# Side-chain replacements in a minibinder against an Aspergillus CENP-V/GFA domain-containing protein

The target was a CENP-V/GFA domain-containing protein from Aspergillus.

Target sequence: MTTKGSCFCTAIRIECTSPPLTTGLCHCHDCRKLTGSAYSHSVLVPTGAFRVVAGTPKAVAKTADSGNAVRNYFCGDCGSPLYGHKINADGRPAEVTVVRAGVLDDAEVLERRPDAELFTGRRLGWVGAVEGAGQVCGMLDFS

Starting binder: KSPMLRLVFKAIKNVSDSDLISDAFDILAIVHDFQNGKMSRKTARRKVEKILKILSKYPQFKELADESRRILQ

Predicted starting complex, target first:
Amino acid sequence: MTTKGSCFCTAIRIECTSPPLTTGLCHCHDCRKLTGSAYSHSVLVPTGAFRVVAGTPKAVAKTADSGNAVRNYFCGDCGSPLYGHKINADGRPAEVTVVRAGVLDDAEVLERRPDAELFTGRRLGWVGAVEGAGQVCGMLDFS
Amino acid sequence: KSPMLRLVFKAIKNVSDSDLISDAFDILAIVHDFQNGKMSRKTARRKVEKILKILSKYPQFKELADESRRILQ
Repeated sequence: MTTKGSCFCTAIRIECTSPPLTTGLCHCHDCRKLTGSAYSHSVLVPTGAFRVVAGTPKAVAKTADSGNAVRNYFCGDCGSPLYGHKINADGRPAEVTVVRAGVLDDAEVLERRPDAELFTGRRLGWVGAVEGAGQVCGMLDFS
Repeated sequence: KSPMLRLVFKAIKNVSDSDLISDAFDILAIVHDFQNGKMSRKTARRKVEKILKILSKYPQFKELADESRRILQ
């Protein structure tokens, strides 16, 4: 089963060749900045099940203290965020690729309730929790 | 939801380190690829054990580690 997607201007096209390992929301600071949204909505697929089939995405990287980089890919023409993954210290991408759900064309994938929300301690106060999704705090609230 | 996915979410519940979170999902992906015939047992064991050397420092990952080893034994 192949799920297709594209950036807004359609110059970059992607495919996922397996069902998502999981679907989730992430409330962390980086996810908000990378997507320009209150939170990210993403599917996780095995990296070997993800491919760019047309166009060349542009990348932005952030290096962690561990020496690992996270690369997030987007369309350089229209700006759509598309996917990302960790690059391990040995230069190989991590075994999962995070795909921005909103760029996927399959309505059934988009309508699937997220399995979990991550970093829920950072959820904006006006955003309600998704009923039935696992709530993964990511940090303790000591306020 | 798969047993592995539940164990990943349990393990990362209070983790804020993105590298540890990524490592937990990598184990999920490797086990998935092994179970679907896309990765050999030998390769999956090697990849998972490399990750588990890092995660073994943290007790919250014990159940995830044990289950991944059981599947790959």

All structures and binding effects described here came from computational predictions of the complex, and none was measured.

## Helices 2 and 3

The first step was D19E in helix 2 of the binder, where D19 hydrogen-bonded to target S66 and formed a salt bridge with target K86. With glutamate swapped in, the binder was predicted to bind much like the starting design. E19 kept the bond to S66 and reached target N68 but lost the salt bridge, probably an even trade. D19 stayed.

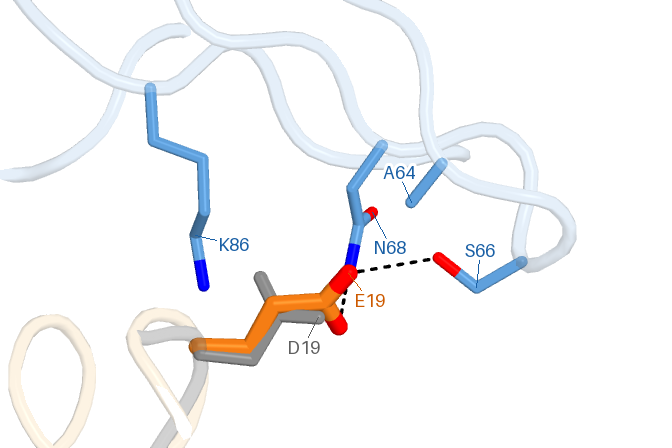
D19E beside target S66, N68 and K86, with the old side chain in gray, the new one in orange and target residues in blue. Throughout, dashed lines are the polar contacts of just the one model drawn; a bond that most other predictions lack is treated as absent in the text.

Next came L28F, at a leucine that only grazed target L21. Computationally, this binder performed comparably to the best design so far. The ring rested against L21, and binder D23, K50 and I51 picked up target R92, but hydrogen bonds to the backbone of target Q135 and V96 disappeared. Gains and losses may have cancelled, and L28 remained.

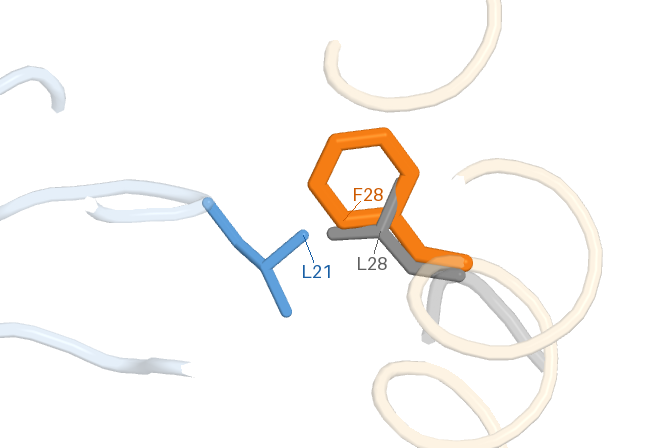
L28F next to target L21.

S22G removed a small side chain that lay against target K86. In a word, the prediction was neutral. Glycine hardly reached K86, while the backbone of binder D19 gained a hydrogen bond to it, perhaps in compensation. The replacement was not kept.

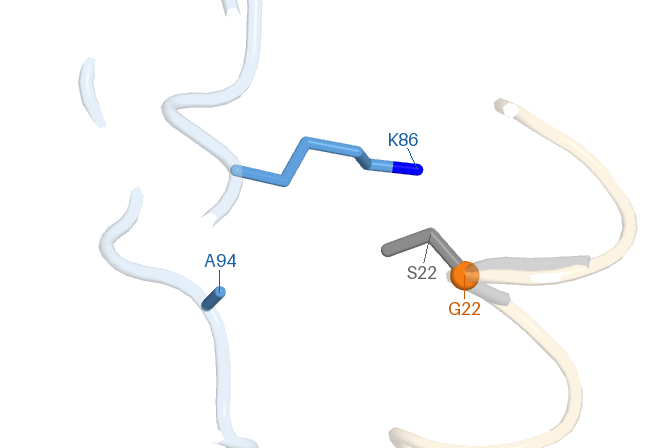
S22G with target K86 and A94.

S56N changed a helix 3 serine that had no lasting contact with the target. Introducing it left the predicted affinity about the same, so it was set aside. Asparagine found no partner either, and the loss of binder K13's bond to the backbone of target Q135 apparently mattered little.

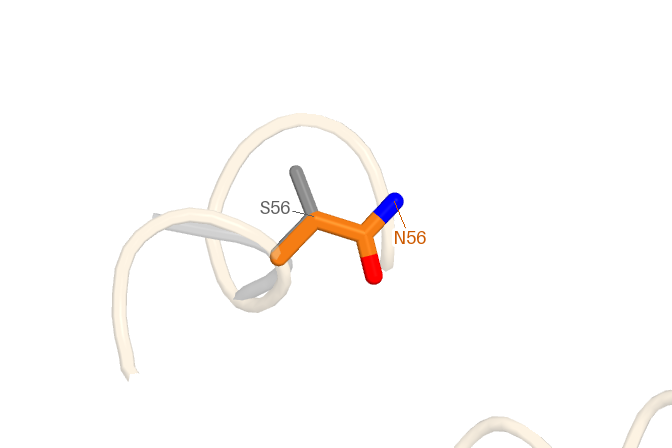
S56N, with no target residue near enough to be drawn.

## Helix 1

F9L replaced a phenylalanine that sat against target D115 and A116. The resulting complex was predicted to be tighter, and it became the best design so far. L9 kept the A116 contact and gave up D115. A smaller aliphatic side chain may have fitted more comfortably beside that carboxylate, though the contacts alone did not explain the gain.

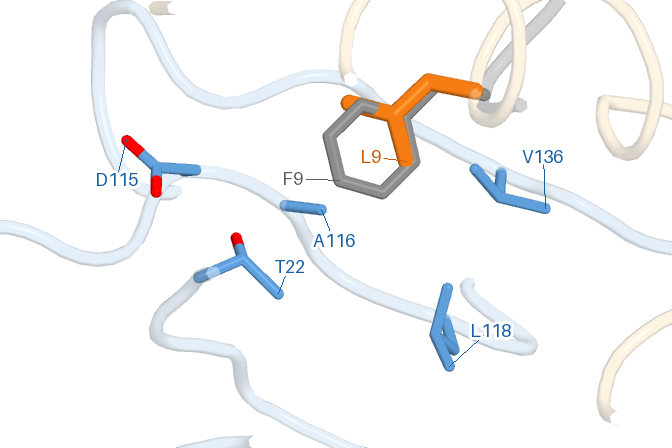
F9L among target T22, D115, A116, L118 and V136.

K13G came at a lysine whose backbone hydrogen-bonded to the backbone of target C137. With glycine in its place, the binder was expected to bind just like the best design so far. G13 only brushed target V136 and C137, while binder I51 gained contact with target R92. Neither the lysine nor that bond seemed essential, but K13 stayed.

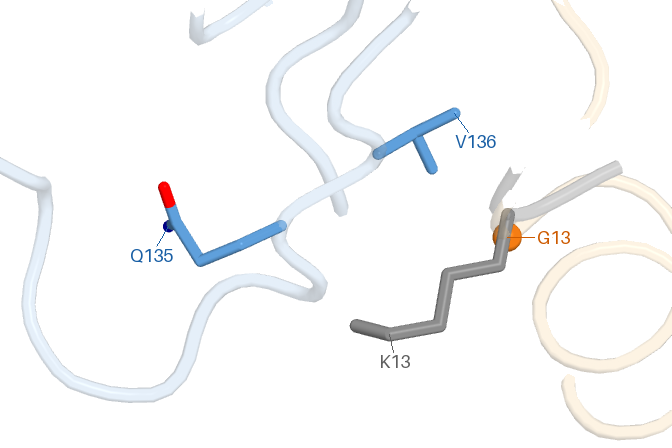
K13G near target Q135 and V136.

## The middle of helix 2 and the N-terminus

D26M replaced an aspartate that lay against target E95 and hydrogen-bonded to the backbone of target E95 and V96. In the computed complex, it bound comparably to the best design so far. Methionine lost those bonds and leaned on target A94. Binder F25, L28 and A29 gained contacts with target T22, L21 and V96, respectively, while binder L9 left target A116. The added packing plausibly offset the losses, and D26 was retained.

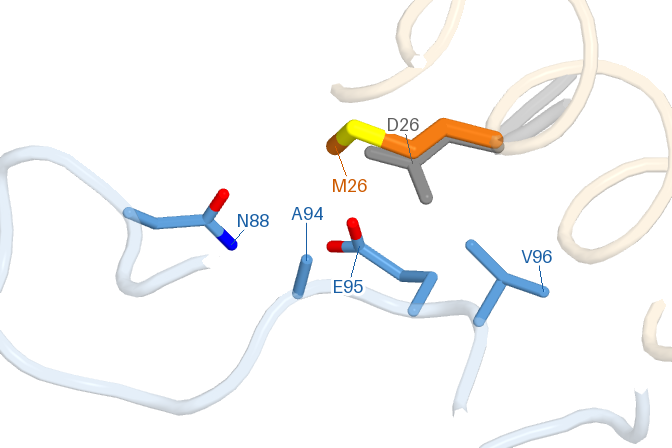
D26M with target N88, A94, E95 and V96.

A29P changed an alanine that also rested on target E95. The short verdict from the prediction was worse, and by a wide margin, so it was dropped. Proline touched target L21, P46, E95 and V96, but the binder shifted on the target. Proline lacks the amide hydrogen that a helix needs and tends to kink it, so the extra contacts probably reflected a distorted fit.

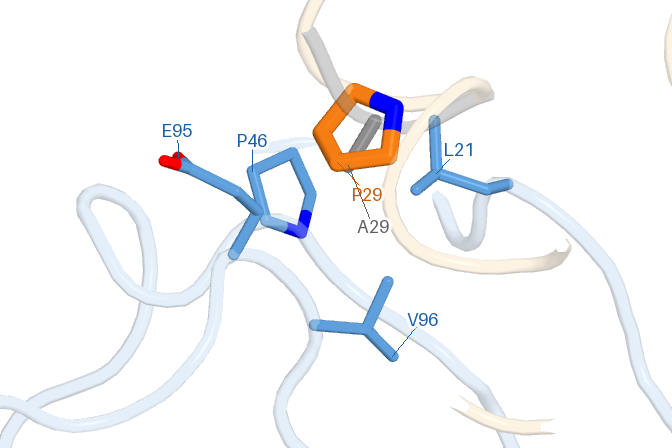
A29P among target L21, P46, E95 and V96.

K1P altered the binder's first residue, which by then touched target D115 and hydrogen-bonded to the backbone of target D115 and G132. Introducing it raised the predicted affinity, and K1P joined F9L in the best design so far. P1 made only glancing contact with D115, and binder D26 lost its bond to the backbone of target E95, so the contacts offered no explanation. At a chain end, proline has no helix to interrupt, and it may have helped by replacing a long, mobile side chain.

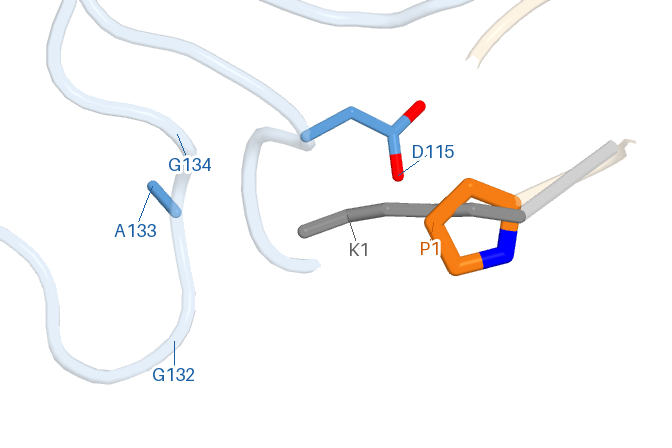
K1P near target D115, G132, A133 and G134.

D26N returned to the aspartate lying against target E95. This complex was predicted to be looser than with the best design so far, and the replacement was discarded. N26 hydrogen-bonded to the backbone of target E95 and V96, and binder A29 gained contact with V96. However, binder D19 lost a hydrogen bond to target N68, binder S22 left target K86, and binder D23 lost a salt bridge to target R92. Binder D33 also came close to the like charge of E95. Since methionine had been tolerated here, albeit before K1P, these changes along helix 2 were a likelier cause than the loss of charge itself.

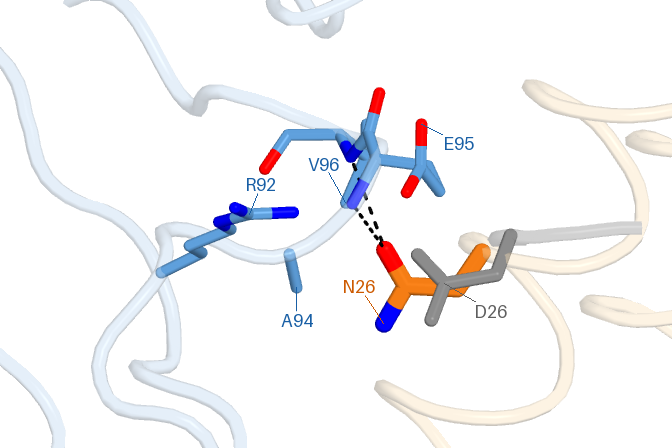
D26N with target R92, A94, E95 and V96.

## Where helices 1 and 2 meet the target

S18T enlarged a serine at the start of helix 2 that scarcely reached target F119. Swapping in threonine gave a binder predicted to match the best design so far. T18 did settle against the ring, but one added methyl group was probably too little to matter, and S18 stayed.

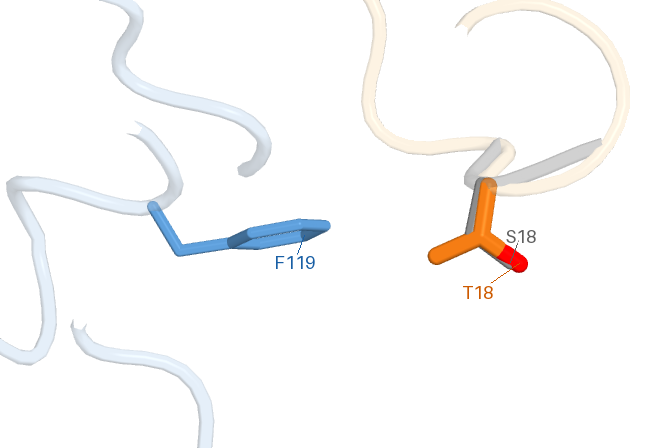
S18T beside target F119.

S16N changed a loop serine that lay along target G138 and M139. By computation, it bound about as well as the best design so far and was not carried forward. Asparagine kept both contacts and added a hydrogen bond to the backbone of M139. Such a bond may gain little when it merely replaces one to water.

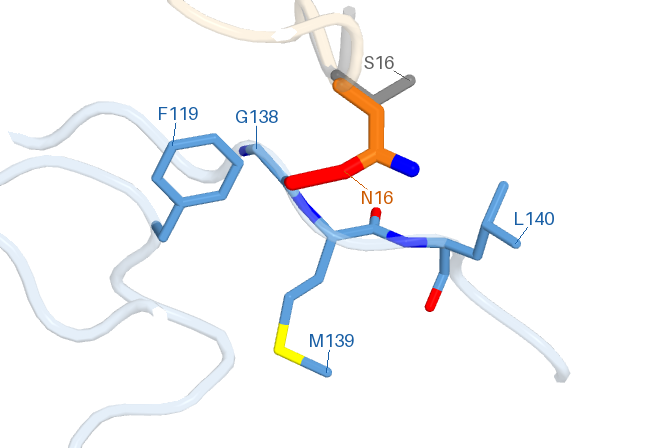
S16N with target F119, G138, M139 and L140.

F25Y added a hydroxyl to the ring that sat on target L44. Neutral was the word for this prediction. Tyrosine held on to L44 and also touched target T22, suggesting room for the hydroxyl but no particular use for it. F25 remained.

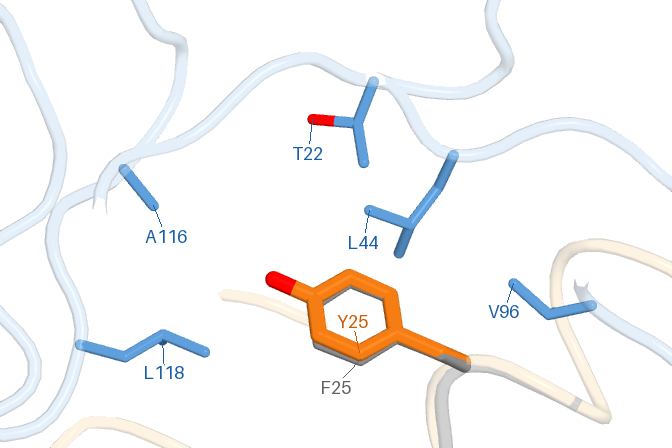
F25Y among target T22, L44, V96, A116 and L118.

I12Y replaced the helix 1 isoleucine resting on target V136. Introducing it sharply lowered the predicted affinity, so I12 was kept. Tyrosine touched V136 and reached target L140, while binder D26 regained its bond to the backbone of target E95 and binder A29 met target P46. Meanwhile, binder L9 left target A116, binder K13 lost its backbone bond to target C137, and binder D23 lost its salt bridge to target R92. The ring was probably too bulky and pushed helix 1 out of its preferred position.

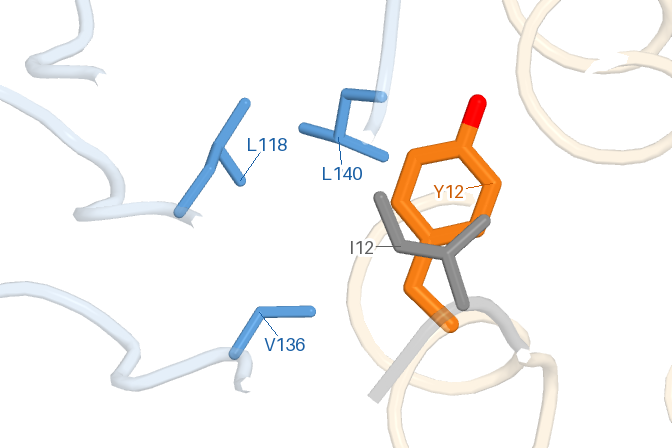
I12Y with target L118, V136 and L140.

## The loop after helix 1 and the E95 contact

N14D put a negative charge on a loop residue that only skimmed target C137. The modelled complex was about as tight as with the best design so far. D14 had no consistent target contact, so there was probably little at stake, and the replacement was left out.

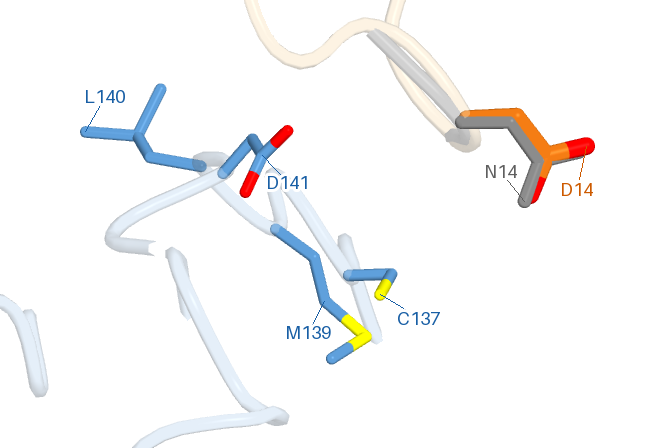
N14D near target C137, M139, L140 and D141.

I30V shortened a helix 2 side chain lying against target E95. With valine swapped in, predicted binding stayed level with the best design so far. V30 still touched E95, and binder D26 recovered its bond to that residue's backbone. Isoleucine's extra carbon seemed dispensable, but I30 stayed.

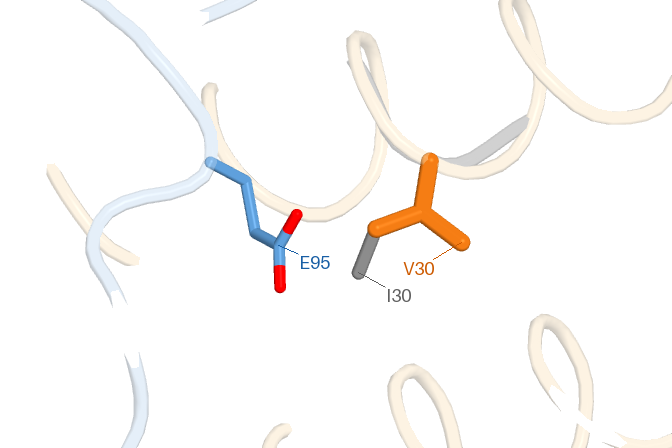
I30V beside target E95.

S16E revisited the serine alongside target G138 and M139. Computationally, it too bound comparably to the best design so far and was not adopted. Glutamate preserved both contacts, as asparagine had, suggesting that this loop position accepted polar side chains of varied size and charge.

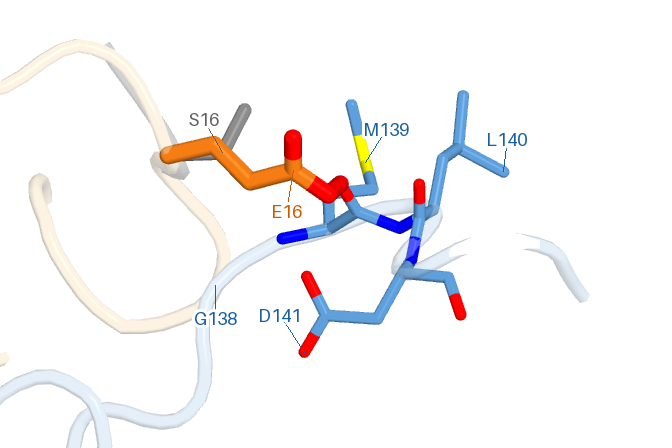
S16E with target G138, M139, L140 and D141.

## The interface as a whole

The best design overall carried F9L and K1P. It was predicted to bind far better than the starting design, and its interface was modelled with confidence.

Final binder: PSPMLRLVLKAIKNVSDSDLISDAFDILAIVHDFQNGKMSRKTARRKVEKILKILSKYPQFKELADESRRILQ

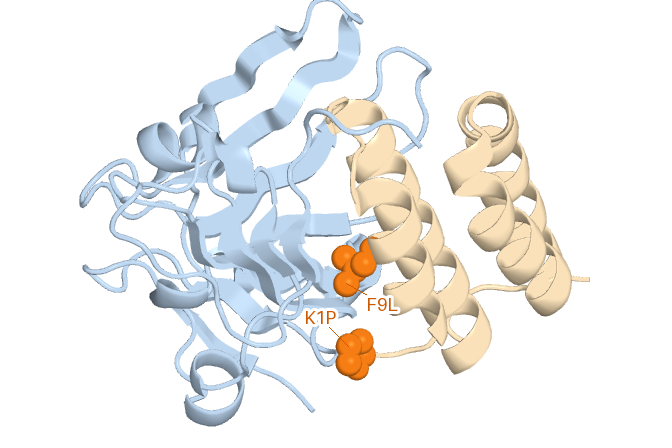
The whole final complex, with the target in pale blue, the binder in pale orange and the side chains that differ from the start as orange spheres.

The predictions favored modest aliphatic side chains on helix 1, with binder L9 on target A116 and binder I12 on target V136, plus proline at the N-terminus. Helix 2 supplied further hydrophobic contacts, with binder I21 on target F119 and an aromatic ring at binder position 25 on target L44.

On the polar side, binder D19 bonded to target S66 and N68, binder D23 paired with target K86 and R92, and binder K47 paired with target E95. Binder D26, A29 and I30 also lay against E95. Of these contact residues, I21, D23 and K47 were never varied, so their value was inferred from the structure alone.

Binder positions 13, 14, 16, 18, 19, 22, 28, 30 and 56 tolerated the replacements tried, as did position 25 with tyrosine and position 26 with methionine. The predictions argued against proline at 29, tyrosine at 12 and asparagine at 26. Each of those made new local contacts while disturbing the wider interface, so the predictions favored side chains that fitted their own site and left the rest of the binder in place.